Designing a minibinder against a DUF3189 protein

The target is a DUF3189 family protein from Alkaliphilus, or possibly one domain of it. The site is a largely hydrophobic helical surface with neighbouring strands and loops, and the binder is an 89-residue, three-helix miniprotein. Every structure and outcome here is a prediction, with no binding measurements behind it.

Target sequence: MKIIYIFRNNDYAAILAAYIHLKINIPPNLEQAPLKKMKLYYMGVDEEQRQVYLLKYSMKKHILMNILHGVGNIFNEGIRIIELKRFDGFLNNVYARYTNQYKMKKYRKELEDYIHENNL

Starting binder: MSKYKKLAKEVVKSAEKFRRKAKNNEAAAKFFKQLKKDLEELAEEIEKAAEDADDRDDRDEVEEEFDDEFKEREEFIRDLIKEFPKRKR

Here is the predicted structure of the unmutated complex.
């Protein structure tokens, strides 16, 4: 089973989602290398033995979905795609994260709840 | 045949090289059929955008951007096919 977090813009949100999902301790000053577009980043294996990936995409979403599901079906591999949606735009700016600590704490809690609601 | 329709066919042909690795031949056939359709539709959209450009510089800029997109799609599919059979546990 593969879990793929897809997003267009917010590298921080993607890395944070993977850390929350994999139950990795999140440092106070989470640093991030830029994620390359259209590259599949393996982040690890969760407690349910599902492989967790990040994918920053730059193609039409429906074409991406057709490719991901199609390749999964070729290999009989279960695929679950998780869109970051509203988390993809918020707190992408390092300065905004630094100056809005209350919003950052709320954002992290909401993302944790989102992941939990998707049984992740 | 237009440049982008030719590129679309090349991407599909490159992906078909991995047909031997397929565990599900019906899923592989469906994938290549859908991929061909999606890339041909994209090629038609690019051709339309290039035709609607009123300026040669605008046209060249549009075409350069889309050339990179087809390269990215080919690399992405190749990387997926390499990655998905990995990590058995």
């Amino acid at each position: 089973m593969k879990i793929i977090y897809i997003f267009r813009n917010n590298d921080y949100a993607a890395i944070l989602a993977a850390y929350i999902h994999l139950k990795i301790n999140i440092p106070p000053n989470l640093e991030q290398a830029p994620l390359k577009k259209m590259k599949l980043y393996y982040m690890g294996v969760d407690e349910e033995q599902r492989q967790v990936y990040l994918l920053k995409y730059s193609m039409k979403k429906h074409i991406l979905m057709n490719i991901l599901h199609g390749v999964g079906n070729i290999f009989n591999e279960g695929i679950r795609i998780i869109e970051l949606k509203r988390f993809d735009g918020f707190l992408n700016n390092v300065y905004a994260r630094y100056t809005n600590q209350y919003k950052m704490k709320k954002y992290r809690k909401e993302l944790e709840d989102y992941i939990h609601e998707n049984n992740l | 045949m237009s440049k982008y329709k030719k590129l679309a066919k090349e991407v599909v042909k490159s992906a078909e090289k991995f047909r031997r690795k397929a565990k599900n031949n019906e899923a592989a056939a469906k994938f290549f059929k859908q991929l061909k359709k999606d890339l041909e539709e994209l090629a038609e959209e690019i051709e339309k955008a290039a035709e609607d450009a009123d300026d040669r510089d605008d046209r060249d800029e549009v075409e350069e951007e889309f050339d990179d997109e087809f390269k990215e799609r080919e690399e992405f599919i190749r990387d997926l096919i390499k990655e998905f059979p990995k990590r058995k546990r």

Binder helices 2 and 3 lie against the target helix that runs from about His62 to Phe75. Each variant is built on the current lead and compared with it, beginning with the starting binder. All substitutions are in the binder.

Problem: What do Glu72→Leu, Ile81→Tyr and Pro85→Ala do in helix 3?

Solution: The variant ranks about the same, so the lead stays. Binder Tyr81 and Ala85 meet target Phe75 as their predecessors did. Leu72 gives up a hydrogen bond to target Ser58 and only grazes target Met38. These changes seem tolerated, though opposing effects could cancel.

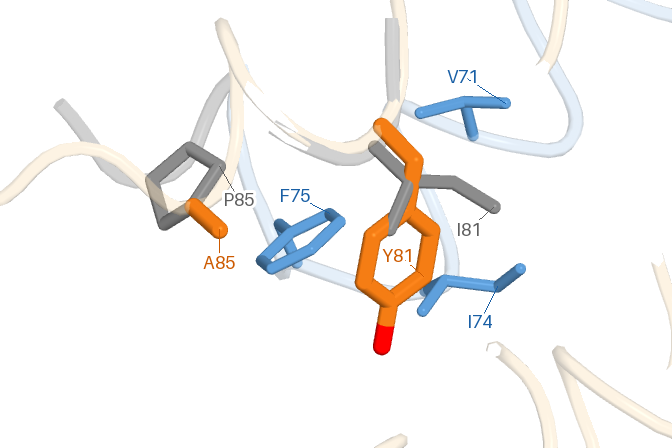
Ile81→Tyr and Pro85→Ala near target Val71, Ile74 and Phe75, with old side chains gray, new ones orange and target residues blue. The close-ups each come from a single predicted structure, whose polar contacts are dashed; only those that persist from model to model count as bonds in the text.

Problem: What about Arg20→Pro in helix 1, with Glu72→Leu and Glu83→Asp in helix 3?

Solution: This variant ranks better and becomes the current lead. Binder Arg20 had no lasting contact, whereas proline sets its nonpolar ring against target Ile74 and Phe75, a plausible source of the gain. Leu72 again trades its hydrogen bond for glancing contacts, and the shorter Asp83 lets go of target Leu40 and Tyr53 in this model. No substitution can be credited alone.

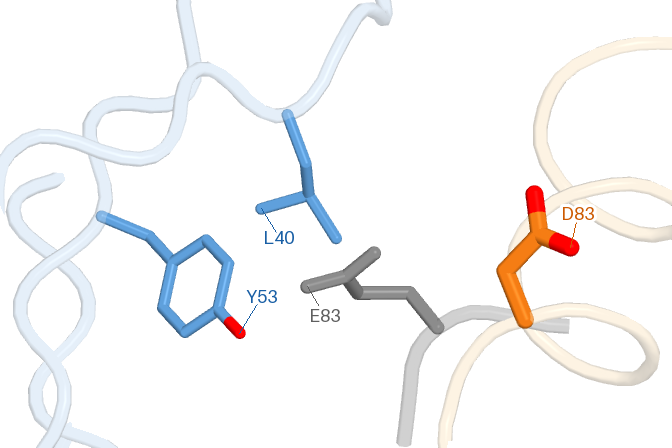
Glu83→Asp beside target Leu40 and Tyr53.

Problem: How do Asp52→Asn in helix 2 and Lys88→Pro and Arg89→Asn in the tail fare?

Solution: The ranking is essentially unchanged, and the lead stays. Binder position 52 remains off the interface, Pro88 rests against target Tyr42 and Gln51 as lysine did, and position 89 still just brushes Tyr42. The tail's last positive charges appear dispensable.

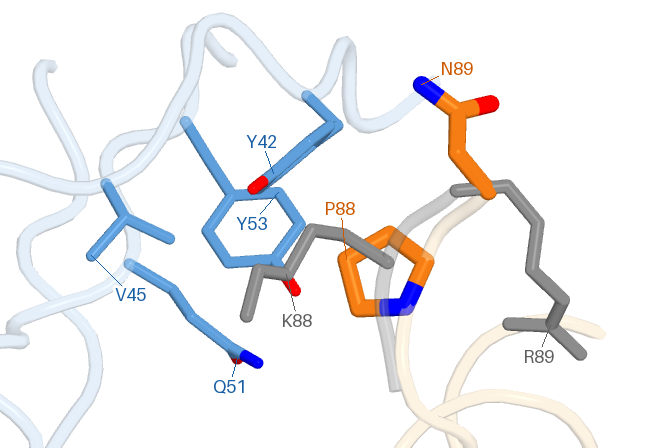
Lys88→Pro and Arg89→Asn with target Tyr42, Val45, Gln51 and Tyr53.

Problem: What happens with Asp38→Ile in helix 2, plus Phe84→Asp and Pro85→Phe in helix 3?

Solution: The variant underperforms badly in silico. Binder Phe84 lay in a pocket formed by target Lys2, Val71, Gly72, Phe75, Glu77 and Ile79. Aspartate, whose charge is costly to bury, leaves it, and Phe85 takes over part of the space, evidently without rescuing the design. Ile38 also loses the hydrogen bond to target Asn66.

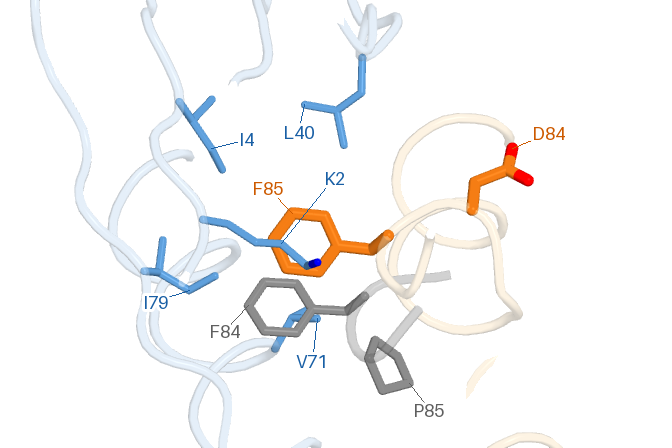
Phe84→Asp and Pro85→Phe with target Lys2, Ile4, Leu40, Val71 and Ile79, the old binder overlaid on the new pose.

Problem: How does helix 3 respond to Glu75→Gln, Ile77→Ser and Phe84→Met?

Solution: The design ranks far lower, and the model cannot place it reliably. Binder Glu75 had no stable partner, but Ile77 covered target Ile67 and Phe84 filled the pocket. A small polar serine and a flexible methionine may leave those surfaces poorly matched.

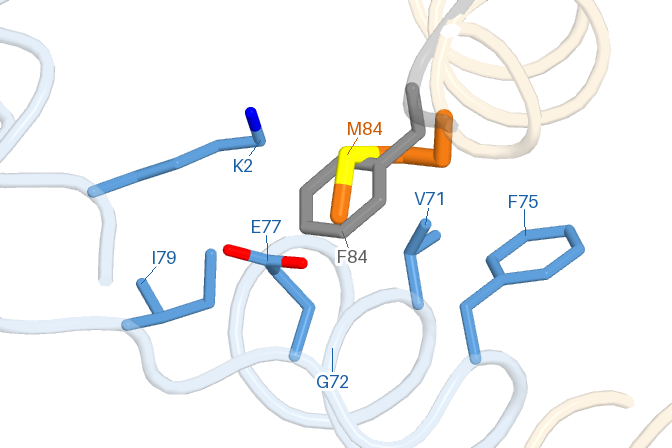
Phe84→Met with target Lys2, Val71, Gly72, Phe75, Glu77 and Ile79.

Problem: What is the effect of Ala28→Trp and Asp38→Val in helix 2, with Pro85→Ser in helix 3?

Solution: By the model, this variant is much less likely to bind. Binder Trp28 adds target Phe75 to its contact with Ile74, and Ser85 stays against Phe75. Val38 keeps target Ile63 but cannot hydrogen-bond to Asn66. Binder Ala27 and Gln34 also lose their contacts, so the bulky tryptophan may be nudging helix 2 away.

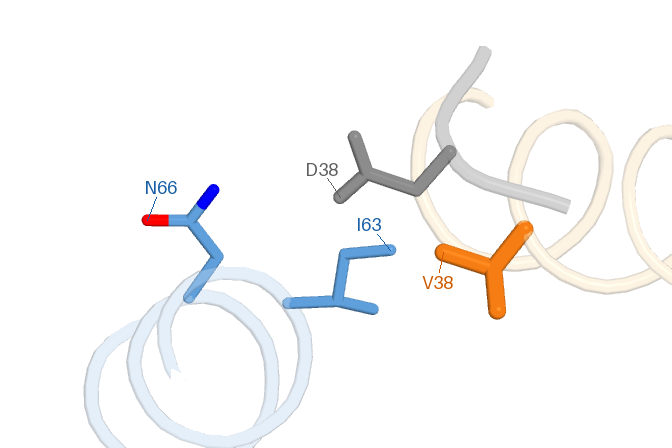
Asp38→Val beside target Ile63 and Asn66.

Problem: Where do Ala27→Phe in helix 2 and Glu69→Lys and Phe84→Leu in helix 3 leave the design?

Solution: It ranks far worse. Binder Leu84 keeps target Lys2, Val71 and Ile79 but no longer reaches Gly72, Phe75 or Glu77, suggesting that it underfills the pocket. Phe27 loses target Ile74, and Lys69 loses a faint contact with target Ser58. Any of these could contribute.

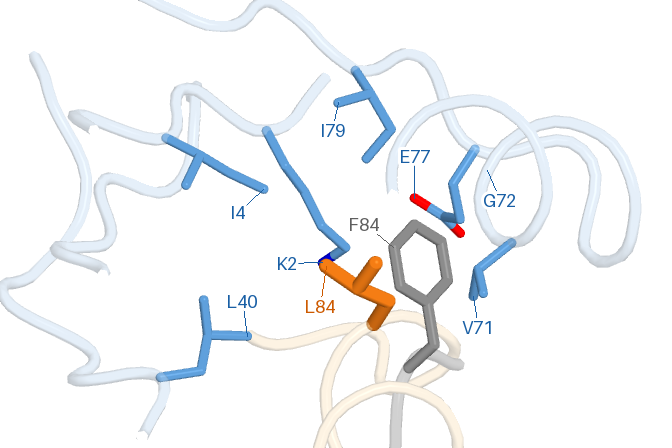
Phe84→Leu with target Lys2, Ile4, Leu40, Val71, Gly72, Glu77 and Ile79.

Problem: What follows from Lys23→Ile in the first loop, Glu41→Trp in helix 2 and Phe76→Leu in helix 3?

Solution: The variant outperforms the lead in silico and replaces it. Binder Trp41 exchanges a salt bridge with target Lys60 for broad packing against Lys60, His62 and Ile63. Ile23 adds target Ile74 to its Phe75 contact, while Leu76 keeps target Met38 and Leu55 but loses Leu64. More nonpolar coverage at both ends of the target helix may explain the gain, though the shares are unknown.

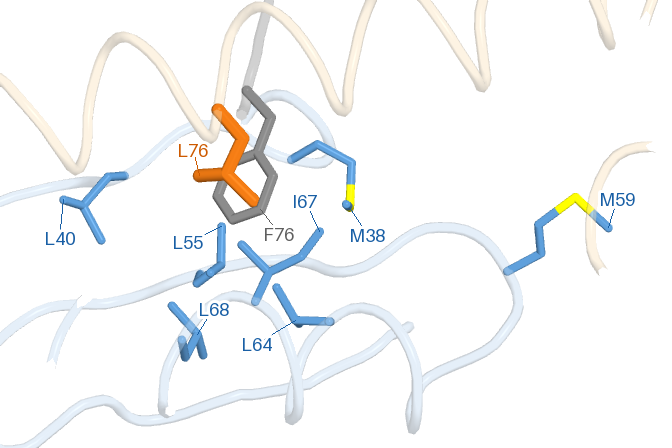
Phe76→Leu with target Met38, Leu40, Leu55, Met59, Leu64, Ile67 and Leu68.

Problem: What does Glu16→Asp do on its own in helix 1?

Solution: It ranks higher and is carried forward as the current lead. Neither side chain has a lasting target contact. Binder Ile23 gains a backbone hydrogen bond with target Ile74, while some packing around target Ile74 and Phe75 disappears. The effect may be indirect, and the contacts do not explain it.

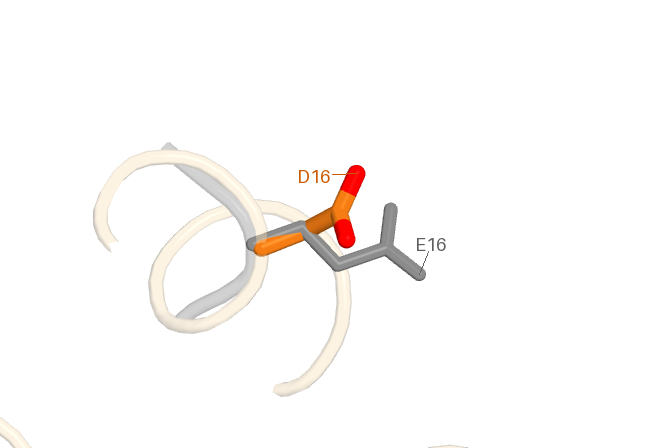
Glu16→Asp, with no target residue close enough to be drawn.

Problem: How do Leu76→Trp, Ile81→Val and Phe84→Leu play out in helix 3?

Solution: Together they are expected to hurt considerably. Binder Trp76 spreads onto target Met59, Leu64, Ile67 and Leu68, Val81 retains target Phe75, and Leu84 loses target Gly72. Extra contact need not mean a better fit: tryptophan may crowd the interface while leucine leaves space in the pocket.

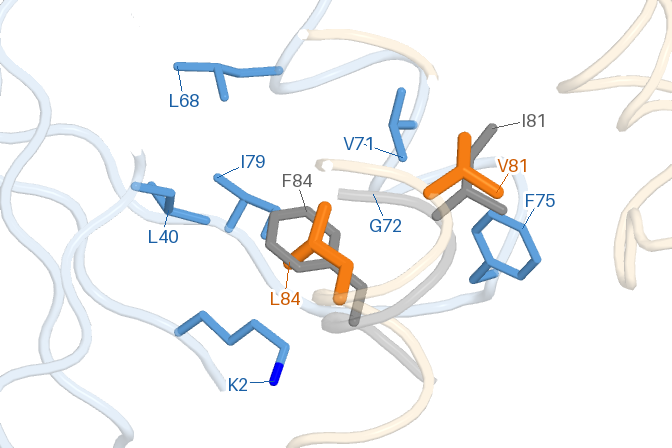
Phe84→Leu and Ile81→Val with target Lys2, Leu40, Leu68, Val71, Gly72, Phe75 and Ile79.

Problem: What comes of Ile81→Lys alone in helix 3?

Solution: The design ranks worse. Binder Ile81 sat against target Phe75, which lysine only skims. A new salt bridge from binder Asp79 to target Lys39 does not compensate. Since tyrosine was tolerated here in an earlier combination, the position probably prefers a hydrophobic surface to a charge.

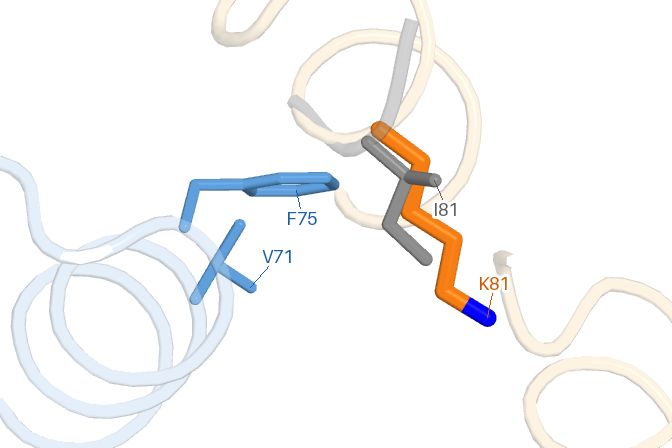
Ile81→Lys beside target Val71 and Phe75.

Problem: What about Ala28→Lys and Phe31→Leu in helix 2, with Glu69→His in helix 3?

Solution: The variant ranks much lower. Binder Phe31 lay across target Ile67, Gly70, Val71 and Ile74; leucine misses Gly70, whose lack of a side chain leaves room for a flat ring. Lys28 hardly meets target Ile74, and binder Ile23 and Asn24 lose their backbone hydrogen bonds to it. His69 gives up target Met59 and the hydrogen bond to Ser58. The damage may be shared.

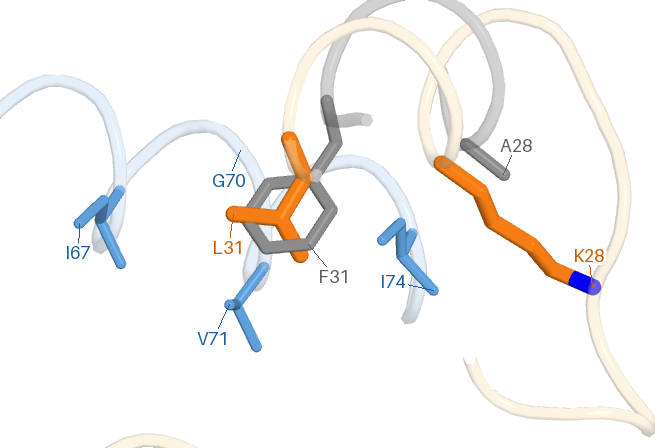
Phe31→Leu and Ala28→Lys with target Ile67, Gly70, Val71 and Ile74.

Problem: How does the model judge Ala27→Arg and Phe31→Met in helix 2, with Arg73→Phe in helix 3?

Solution: This combination underperforms in silico. Binder Arg27 adds hydrogen bonds to target Asn73 and Asn76, but the loop's backbone bonds to target Ile74 vanish, and Met31 misses target Val71. Phe73 reaches target Ile63 and Ile67 yet cannot donate arginine's hydrogen bond to the target Met59 backbone. The losses seem to outweigh the additions.

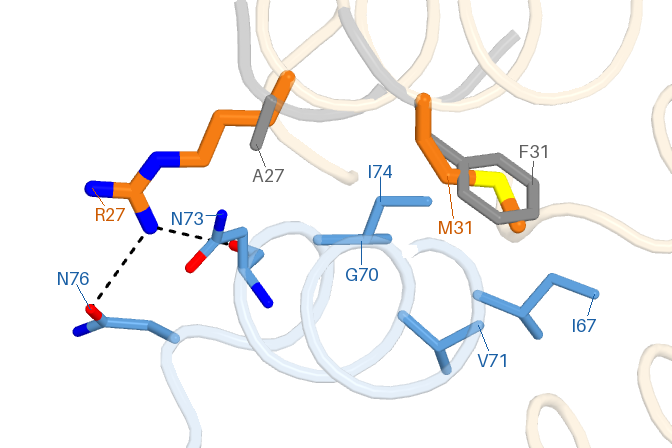
Phe31→Met and Ala27→Arg with target Ile67, Gly70, Val71, Asn73, Ile74 and Asn76.

Problem: What do Asp83→Glu and Pro85→Ala in helix 3 do alongside Lys88→Arg in the tail?

Solution: They are expected to hurt. In the current lead, binder Asp83 does touch target Leu40 and hydrogen-bond to Tyr53, and glutamate does likewise. Ala85 keeps target Phe75, while Arg88 trades a hydrogen bond to the Phe75 backbone for target Tyr42 and Gln51. Binder Ile23 loses its backbone bond and Ile81 its packing, but no clear cause emerges.

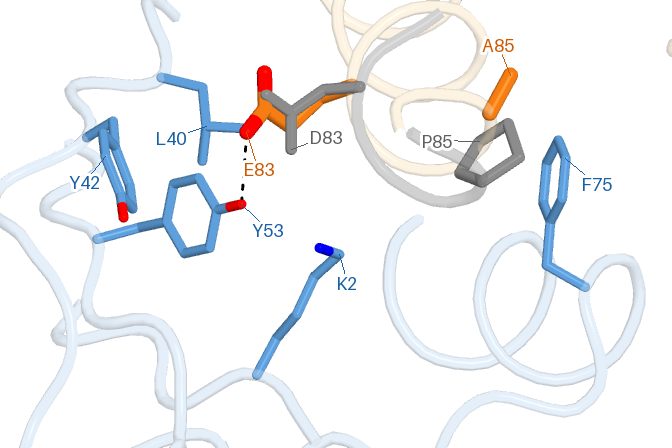
Asp83→Glu and Pro85→Ala with target Lys2, Leu40, Tyr42, Tyr53 and Phe75.

Problem: What results from Ile23→Leu in the first loop, with Glu69→Met and Phe84→Ile in helix 3?

Solution: The model finds this variant far less likely to bind. Binder Leu23 preserves its contacts, and Met69 keeps target Met59 but drops the Ser58 hydrogen bond. Ile84 leaves target Val71, Gly72 and Ile79 for Phe75 and Glu77, so its branched side chain may be unable to sit where the ring did.

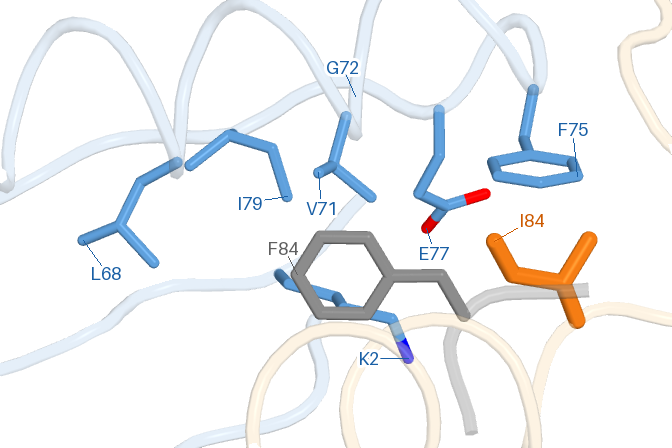
Phe84→Ile with target Lys2, Leu68, Val71, Gly72, Phe75, Glu77 and Ile79.

Problem: How do Leu72→Ile, Leu80→Asp and Phe84→Leu affect helix 3?

Solution: The variant ranks far worse, with no dependable placement on the target. In the lead, binder Leu72 touches target Met38, and Leu80 nestles among target Leu40, Leu68 and Val71. Putting a charge in that oily patch is a likely problem, perhaps compounded by losing the Phe84 ring.

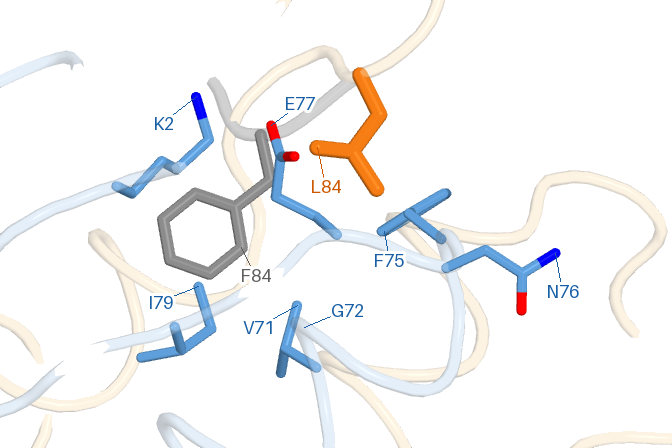
Phe84→Leu with target Lys2, Val71, Gly72, Phe75, Asn76, Glu77 and Ile79, the variant overlaid on the earlier design's pose.

Problem: What happens with Leu76→Arg, Ile77→Ser and Asp83→Gln in helix 3?

Solution: The ranking falls sharply, and the model settles on no trustworthy complex. Binder Leu76 covered target Met38 and Leu55, Ile77 covered target Ile67, and Asp83 hydrogen-bonded to target Tyr53. Arginine and serine probably break up the helix's hydrophobic face.

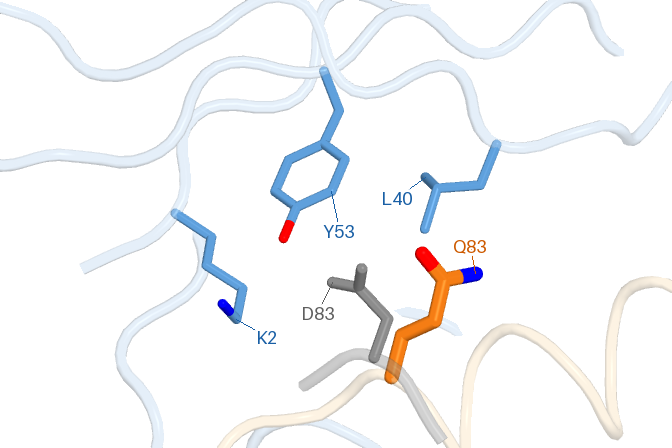
Asp83→Gln with target Lys2, Leu40 and Tyr53, the variant overlaid on the earlier design's pose.

Problem: What does Arg73→Met do alone in helix 3?

Solution: It ranks lower. Methionine touches target Met59 and Ile67 but gives up Met38 and the hydrogen bond to the Met59 backbone. Binder Glu69 also loses its bond to target Ser58. As with phenylalanine here, nonpolar packing does not appear to replace arginine's polar anchor.

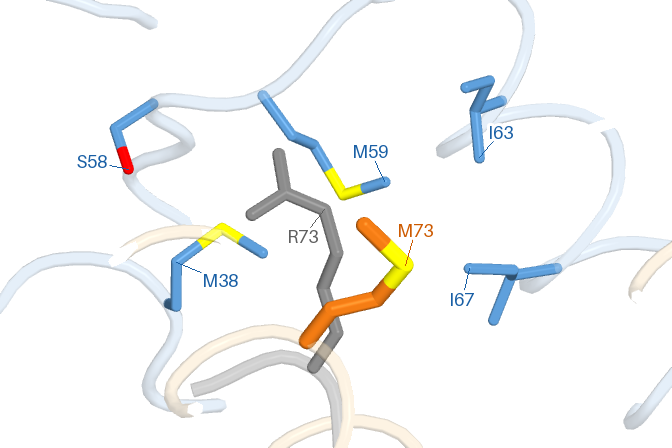
Arg73→Met with target Met38, Ser58, Met59, Ile63 and Ile67.

The best design overall carries Glu16→Asp, Arg20→Pro, Lys23→Ile, Glu41→Trp, Glu72→Leu, Phe76→Leu and Glu83→Asp. It ranks far better than the starting binder, and its interface is predicted with confidence.

Final binder: MSKYKKLAKEVVKSADKFRPKAINNEAAAKFFKQLKKDLEWLAEEIEKAAEDADDRDDRDEVEEEFDDEFKLREELIRDLIKDFPKRKR

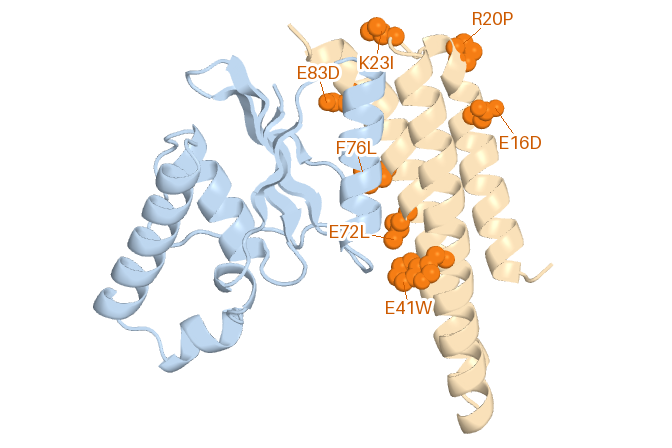
The final complex, with the target pale blue, the binder pale orange and side chains that differ from the start as orange spheres.

For this target, the predictions favor a continuous hydrophobic face. Binder Phe84 fills the pocket at target Val71, Gly72 and Ile79, and every variant replacing it ranks far worse, although none changes it alone. Binder Phe31 lies over target Gly70, while Leu76, Ile77, Leu80 and Ile81 cover the nonpolar surface from target Met38 and Leu55 across to Ile67 and Phe75. Binder Trp41 and Ile23 extend that coverage at either end, and small alanines at 27 and 28 appear to suit the close approach to target Ile74.

Around that face, the predictions favor polar anchors: binder Arg73 to the target Met59 backbone, Asp38 to target Asn66, Glu69 to target Ser58, Asp83 to target Tyr53, and the first loop's backbone to target Ile74. They argue against charged or small polar residues in the hydrophobic face, bulk at binder positions 27 and 28, and trading those hydrogen bonds for extra nonpolar contact.